Side-chain swaps in an antibody Fv directed at a Maritimibacter DUF1330 protein

An arginine on one strand of the target, the DUF1330 domain-containing protein from Maritimibacter, marks the site studied here. Two leucines follow it, and a helix and a second arginine lie nearby. All structures and outcomes below are model-based predictions, and none has been checked by experiment.

Target sequence: MGYEIEMRLWVRPGEDAGFQDYGSRTVAIMARHGARLLDVARPDAVNGPQEILRLRFPSQEAFGAYREDPALAALSDLRARVVKKTEVTA

Starting Fv: VH: QVQLQQSGAELMKPGASVKISCKATGYTITDYYMEWVKQRPGHGLEWIGEIDPKKGITHYNEKFKGKATFTADKSSNTAYMQLSSLTSEDSAVYYCARPGKKPSIPLGYWGQGTSVTVSS VL: DIKMTQSPSSMYASLGERVTITCKASQDIYSILNWFQQKPGKSPKTLIYRADKLADGVPSRFSGSGSGQDYSLTISSLEYEDMGIYYCLQSVGVPMTFGSGTKLEIK

Predicted structure:
């Protein structure tokens, strides 16, 4: 029933403040779709992700609705500026 | 109609373990997480953790890791919480709860509560 | 952990009075806040979800408001059946955390 995912995020150099802004905005959107933030890790690895989120949506459909949310699409320019790479596993 | 029926009150000695049951009727437990909540007399509510009965995945409030253990039995439609190494701090009413129909209702249906008293 | 600071811890109010209970979160919780009522000897019951949405079967004298870190529950005209303990809950993060509760007494 619940849909758990892990997001690994690589942040572009010098964009930590913008990445925090992006993160706050996306957490708000995820929360409107019933997501709960299970864990946040910020590994100190040179070539690894700077942030790992573990999330649970109520269903795969809720995650899909989040992905299609126009509010998320409105963040595409900010995302491109601050996020180097994202890996999502279910 | 969804109902959560918990096992009866327990009077326990320090150092013992107790297992609280939560039998669900009106739905299949593998369709929803089961949440567990502690209420001490005269104190507030504390979330203990949750189990996905379908996959066996658990999440514990760090405060309760090593204290509480969740299991579920699909065939009896029943979730369980075991409390180990009981102390007076474990004297409380314990609830099971299930998410509501709306995505942002994490505790929509509640069991009646199970009182655990740990005497010296 | 997200700390929920609820006030007051207890209060007396007369029938028909307007009652307001507040919760402050230690960080933005994006209006993902529930309000619960627990009547004596009963399990908690959801009153409000997503800060301002009335749960099914809850009287319209109950309302919720707030955003960011600051949230309120209001009873527009207190009824005797409203006596009990009220809790807020954030469910954005793990652990989910409750306010410490407000005991509402009549008279």
């Amino acid at each position: 029933m619940g849909y758990e995912i892990e997001m690994r995020l690589w942040v572009r150099p010098g964009e930590d403040a913008g990445f925090q802004d992006y993160g706050s905005r996306t957490v708000a959107i995820m929360a409107r779709h019933g997501a709960r933030l299970l864990d946040v890790a910020r590994p100190d690895a040179v070539n690894g992700p700077q942030e790992i989120l573990r999330l649970r949506f109520p269903s795969q459909e809720a995650f899909g609705a989040y992905r299609e949310d126009p509010a998320l699409a409105a963040l595409s320019d900010l995302r491109a500026r601050v996020v180097k790479k994202t890996e999502v596993t279910a | 109609q969804v109902q959560l029926q918990q096992s009866g009150a327990e009077l326990m000695k320090p150092g013992a373990s107790v297992k609280i049951s939560c039998k669900a009727t009106g739905y299949t437990i593998t369709d929803y997480y089961m949440e567990w909540v502690k209420q001490r007399p005269g104190h507030g509510l504390e979330w203990i953790g949750e189990i996905d009965p379908k996959k066996g995945i658990t999440h514990y409030n760090e405060k309760f890791k090593g204290k509480a253990t969740f299991t579920a039995d699909k065939s009896s439609n029943t979730a369980y919480m075991q409390l180990s190494s009981l102390t007076s701090e474990d004297s409380a009413v314990y609830y099971c709860a299930r998410p509501g129909k709306k995505p942002s209702i994490p505790l929509g249906y509640w069991g009646q509560g199970t009182s655990v008293t740990v005497s010296s | 952990d997200i700390k929920m600071t609820q006030s007051p811890s207890s209060m007396y109010a007369s029938l028909g009075e307007r009652v307001t209970i507040t919760c402050k979160a230690s960080q933005d919780i994006y209006s993902i806040l529930n309000w619960f009522q627990q009547k004596p000897g009963k399990s908690p019951k959801t009153l409000i979800y997503r800060a301002d949405k009335l749960a099914d079967g809850v009287p319209s004298r109950f309302s919720g408001s707030g955003s960011g870190q600051d949230y309120s529950l209001t009873i527009s005209s207190l009824e005797y059946e409203d006596m009990g303990i009220y809790y807020c809950l954030q469910s954005v993060g793990v652990p989910m955390t409750f306010g410490s509760g407000t005991k509402l007494e009549i008279k």

Residues are numbered sequentially along each chain, not by an antibody scheme. Antibody residues carry the prefix VH or VL, and all others belong to the target. At the outset, VH E35 and VH E50 form salt bridges with that first arginine, R36, while CDR-L3 makes backbone hydrogen bonds with L37 and CDR-L1 lies against the helix. Each design is built from and compared with the parent sequence, the highest-ranked one so far.

1. The swap VL Y30K ranks far lower than the parent sequence and is dropped. The CDR-L1 tyrosine rests on V27 and A28 of the helix, whereas the lysine design cannot be placed reliably on the target. A flexible, charged side chain is probably a poor substitute for a broad ring on this nonpolar patch.

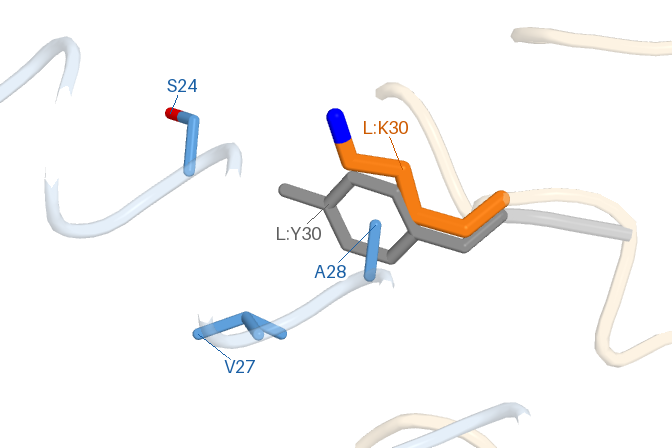
VL Y30K laid onto the parent pose near S24, V27 and A28, with the old side chain gray, the new one orange and target residues blue, as in all close-ups. These views use one predicted model apiece and draw its polar contacts as dashes; only those that persist from model to model count as bonds in the text.

2. With VH P103Y, the design ranks higher and becomes the parent sequence. The CDR-H3 proline contacts only H33, but tyrosine also reaches G34, P58 and A62. Elsewhere, VH Y33, VH D52 and VH K54 come into contact with M1. The larger ring appears to cover surface that proline leaves open, and may help seat VH against the target's N-terminus.

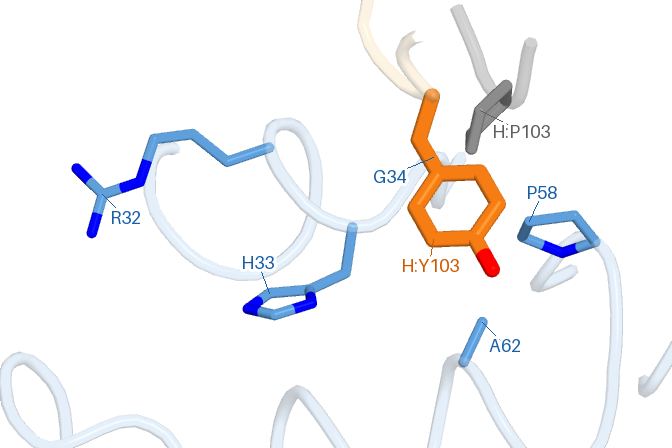
VH P103Y with R32, H33, G34, P58 and A62.

3. VH E35K ranks far lower and is discarded. In the parent sequence, this glutamate forms salt bridges with R36 and R56. Lysine reverses the charge facing these arginines, and the resulting repulsion is the likely reason that no dependable binding mode emerges.

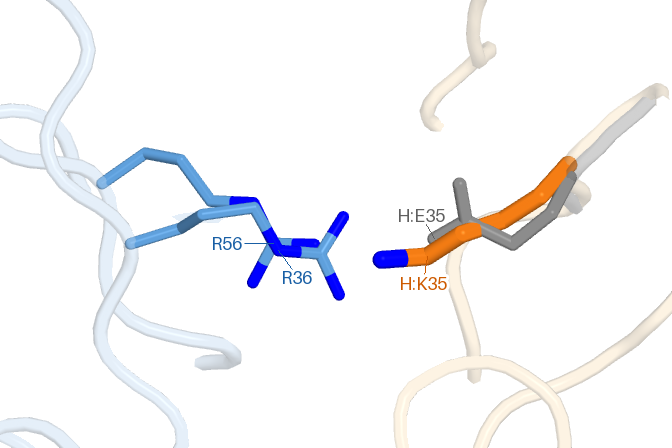
VH E35K overlaid on the parent pose, with R36 and R56.

4. Combining VH E50Q with VL G93E gives a design that ranks far lower, and neither swap is kept. VH E50 pairs with R36 and R56 from CDR-H2, while VL G93 in CDR-L3 only grazes R36 and L37. The new complex is too uncertain to interpret. Neutralizing the glutamate would forfeit its salt bridges, and a side chain in place of glycine could crowd the strand, but the effects cannot be separated.

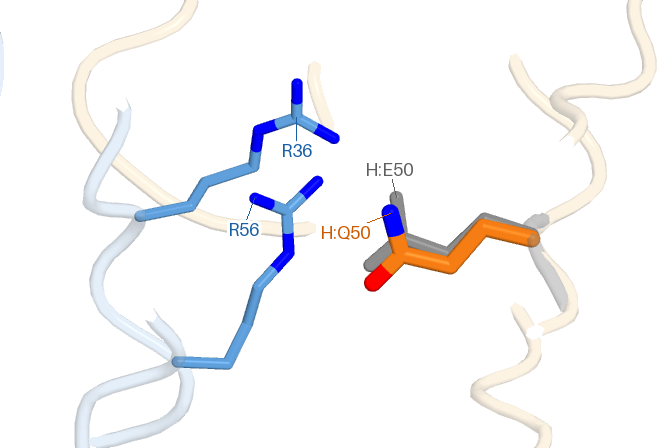
VH E50Q superposed on the parent pose beside R36 and R56.

5. The design carrying VH H59F ranks far lower and is set aside. The CDR-H2 histidine hydrogen-bonds to E4 and lies against L38 and R56. Phenylalanine keeps R56 and reaches M1, but loses E4 and L38. The VH E35 salt bridge to R56, the VH Y33 contact with M1 and the VH K55 hydrogen bond to the G2 backbone also disappear. A ring alone seems insufficient here without the polar nitrogen that engages E4.

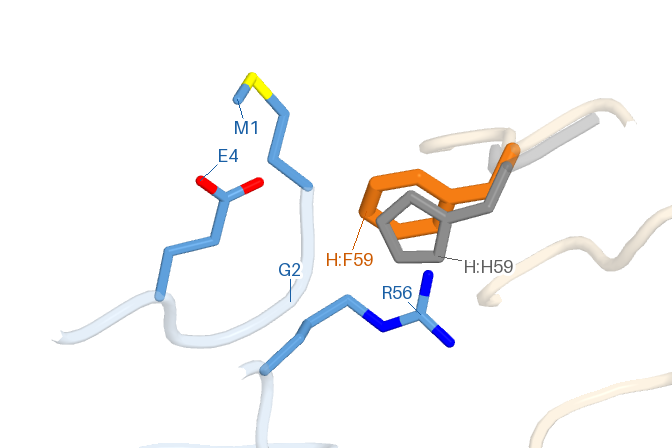
VH H59F with M1, G2, E4 and R56, the old binder laid onto the new pose.

6. VL V94I leaves the ranking essentially unchanged, so valine stays. Both residues sit against R36 and L38 and share the same backbone hydrogen bonding with L37. This CDR-L3 position seems to have room for an extra carbon but nothing to gain from it.

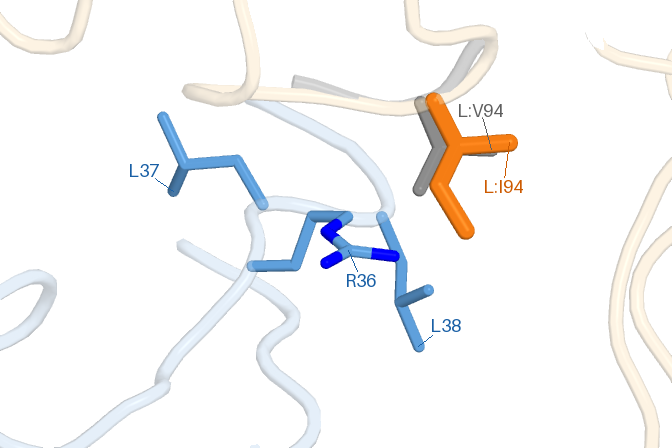
VL V94I with R36, L37 and L38.

7. VL G93V ranks far lower and is not retained. Where glycine brushes R36 and L37, valine presses against L37, and the Fv shifts on the target. VH E35 and VH H59 lose their hold on R56, and VH Y103 leaves H33. A side chain that branches close to the backbone may fit poorly here, gaining a local contact at the cost of more distant ones.

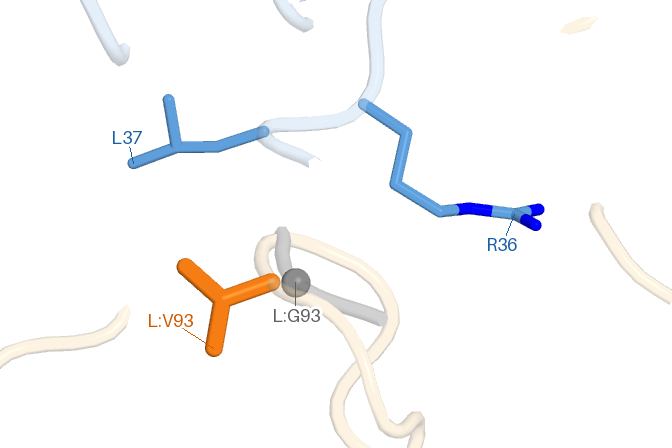
VL G93V beside R36 and L37.

8. Together, VH D52N and VH Y103K rank far lower, and the parent sequence stands. VH D52 of CDR-H2 touches M1 and hydrogen-bonds to the G2 backbone, while VH Y103 covers H33, G34, P58 and A62. With both replaced, the Fv finds no convincing position. Losing the ring is a plausible cause, especially after design 2, but the aspartate swap may contribute too.

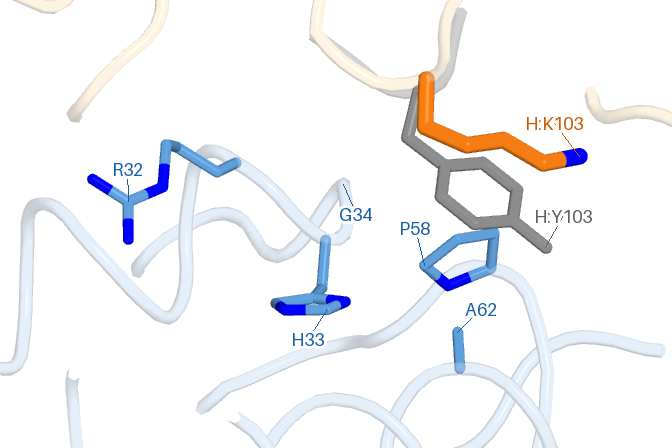
VH Y103K laid onto the parent pose, with R32, H33, G34, P58 and A62.

9. For VH Y32L, the ranking is lower, and tyrosine is kept. Either residue at this CDR-H1 position makes only glancing contact with M1, so the differences lie among its neighbours. VH D31 gains a backbone hydrogen bond with M1 and VH K55 moves against M1, while VH Y33 loses M1 and VH K55 loses its hydrogen bond to G2. The tyrosine may act indirectly, by supporting the loops around the N-terminus.

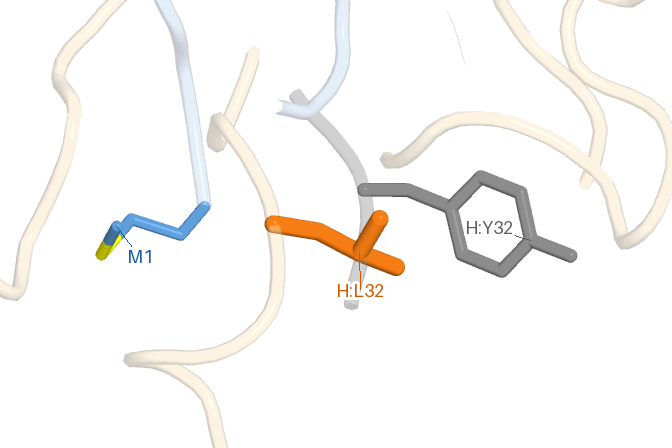
VH Y32L near M1.

10. VL V94D ranks far lower and is abandoned. Valine lies against R36 and L38 while its backbone pairs with L37, but the aspartate design yields no trustworthy arrangement. Although an acid might seem a natural partner for R36, burying a carboxylate beside L38 is probably costly.

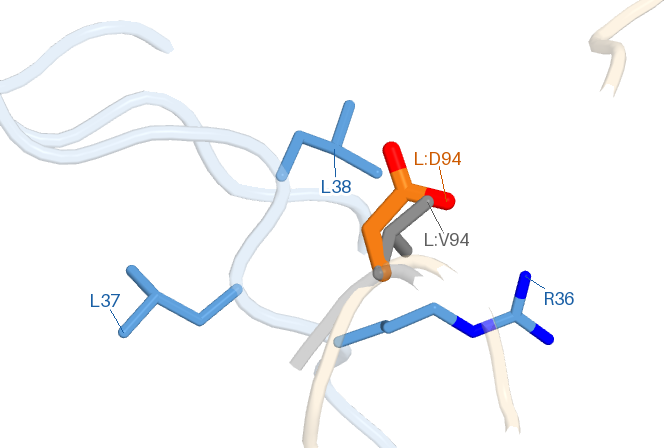
VL V94D with R36, L37 and L38.

11. The pair VH K54E and VL V92I ranks higher, and both swaps enter the parent sequence. In CDR-H2, glutamate keeps the lysine's contact with M1 and adds a hydrogen bond to its backbone. In CDR-L3, isoleucine preserves the backbone pairing with L37 and adds side-chain contact with V27 and L37. An acid suits a chain's amino terminus, and a longer hydrocarbon suits the nonpolar surface between helix and strand. Either or both could account for the gain.

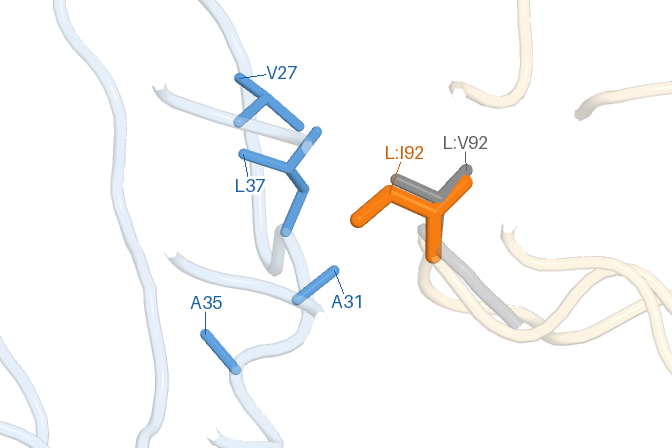
VL V92I with V27, A31, A35 and L37.

12. In this new background, VL V94I ranks about level with the parent sequence and is not adopted. Isoleucine keeps the L37 backbone bond and the L38 contact, and it reaches R36, which valine does not in this parent. However, VL I92 loses its side-chain contact with L37, and the small changes may cancel.

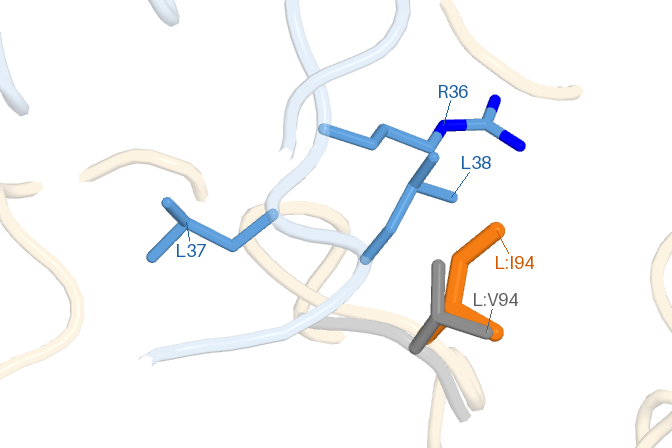
VL V94I alongside R36, L37 and L38.

13. VL G93H ranks higher and is carried forward. Like glycine, histidine only skims L37. Nearby, VL V94 gains contact with L37 and VL Y30 loses A28, changes that do not clearly explain the result. Unlike the valine of design 7, histidine is unbranched at its first side-chain carbon and may be easier to accommodate, although the parent sequences also differ.

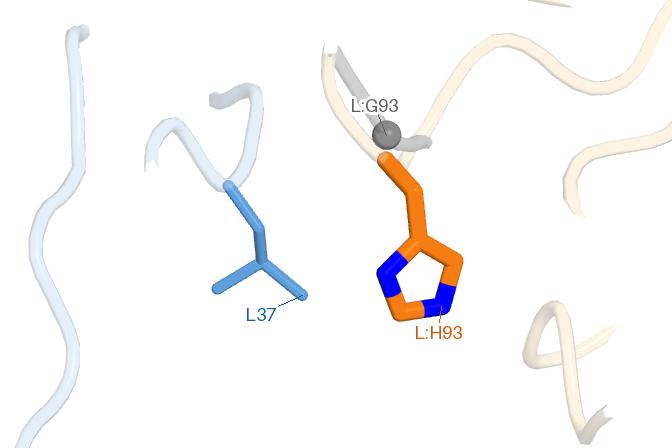
VL G93H next to L37.

14. A design with both VH H59D and VL V94D ranks far lower and is dropped. VH D59 forms a salt bridge with R56 but gives up the histidine's contacts with E4 and L38. VL D94 forms one with R36, keeping L38 and the backbone bond but losing side-chain contact with L37. VH E35 loses R56 and VH Y33 loses G2 and R56, while VH I57 gains M1 and VL Y30 gains L37. The added acids may compete for arginines that already have partners, though neither swap can be singled out.

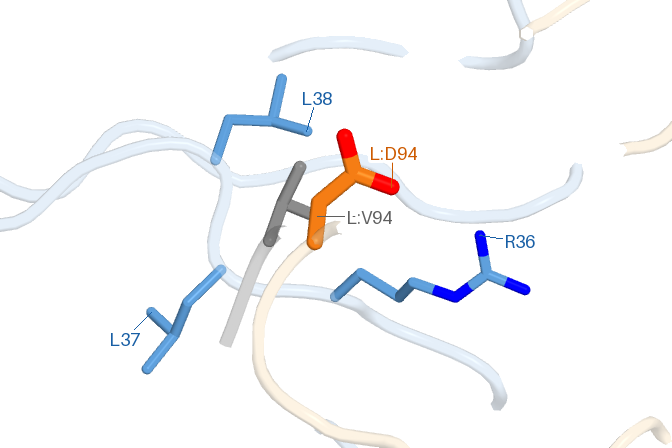
VL V94D shown with R36, L37 and L38.

15. VH E35L ranks far lower, so glutamate remains. Leucine makes only faint contact with R36, and the salt bridges from this position to R36 and R56 are gone. VH Y33 also loses M1, G2 and R56. A new hydrogen bond from VH H59 to R56, and contacts of VH I57 with M1 and VL Y30 with L37, evidently do not compensate. With design 3, this suggests that the negative charge itself matters.

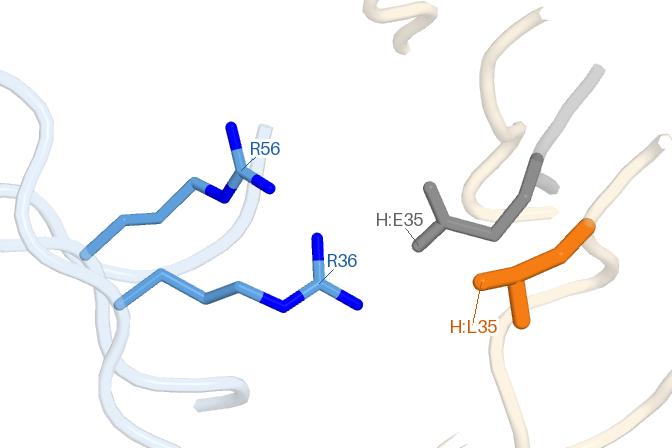
VH E35L facing R36 and R56.

16. With VL I92Q, the design ranks far lower and is discarded. Glutamine retains the V27 contact and the backbone bond with L37, but neither its side chain nor that of VL V94 now rests on L37. A polar amide probably suits the hydrophobic surface of V27 and L37 less well than isoleucine or the original valine.

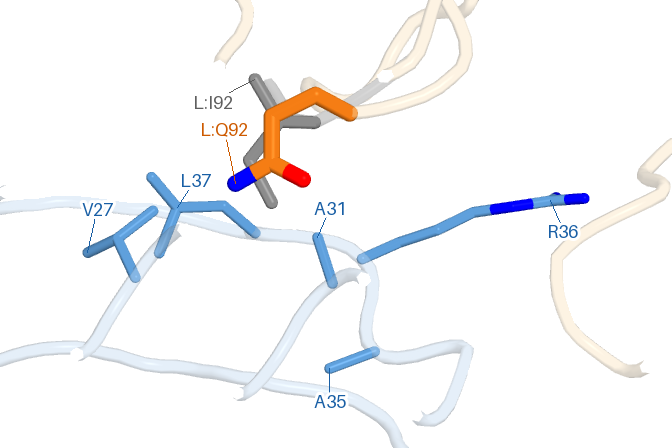
VL I92Q with V27, A31, A35, R36 and L37.

17. VH D52N paired with VH S104G ranks lower, and neither is kept. Asparagine stays against M1 but hydrogen-bonds to its backbone in place of that of G2. In CDR-H3, the serine's light touch on A31 and R32 gives way to no persistent contact, while VL Y30 gains A28 and VL I92 gains A31. Lost charge near the N-terminus or a more flexible CDR-H3 could each be responsible.

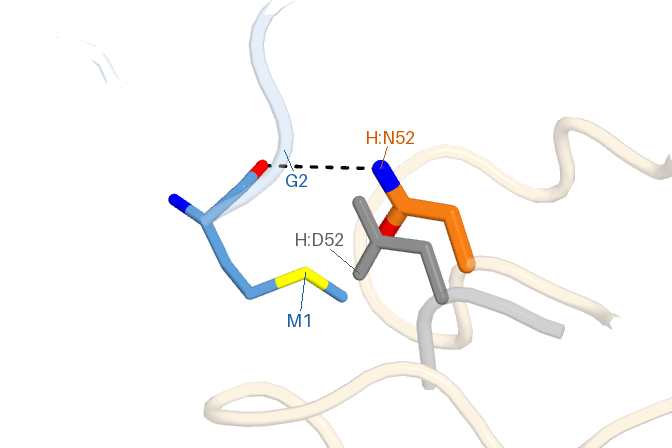
VH D52N with M1 and G2.

18. VH D31S makes no appreciable difference to the ranking, and the parent sequence is retained. Aspartate and serine both sit at the fringe of the interface, hardly meeting M1, so the charge at this CDR-H1 position appears to matter little.

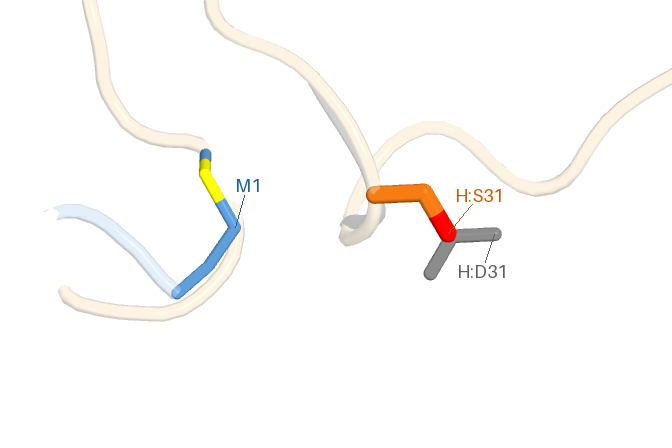
VH D31S near M1.

The best overall is design 13, which carries VH K54E, VH P103Y, VL V92I and VL G93H. It ranks far higher than the starting Fv, and its interface is predicted with confidence.

Final Fv: VH: QVQLQQSGAELMKPGASVKISCKATGYTITDYYMEWVKQRPGHGLEWIGEIDPEKGITHYNEKFKGKATFTADKSSNTAYMQLSSLTSEDSAVYYCARPGKKYSIPLGYWGQGTSVTVSS VL: DIKMTQSPSSMYASLGERVTITCKASQDIYSILNWFQQKPGKSPKTLIYRADKLADGVPSRFSGSGSGQDYSLTISSLEYEDMGIYYCLQSIHVPMTFGSGTKLEIK

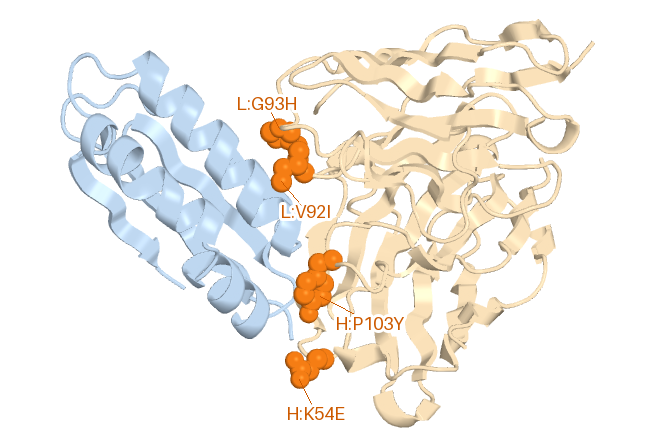
The final complex, with the target pale blue, the binder pale orange and side chains that differ from the start as orange spheres.

For this target, the predictions favor acids at VH 35 and VH 50 facing R36 and R56, with the clearer evidence at VH 35. They also favor histidine at VH 59, where it can hydrogen-bond to E4. The N-terminal M1 and G2 are held by VH Y33 and the polar set of VH D52, VH E54 and VH K55, whose separate contributions remain unresolved.

Around this polar center, the models prefer tyrosines at VH 103, over H33, G34, P58 and A62, and at VL 30, against the helix. CDR-L3 does best pairing its backbone with L37, with isoleucine at VL 92, histidine at VL 93 and valine or isoleucine at VL 94. The predictions argue against removing or reversing the charge at VH 35, adding an acid at VL 94, putting valine at VL 93 or leucine at VH 32, and placing polar or charged side chains on the nonpolar surface around V27 and L37.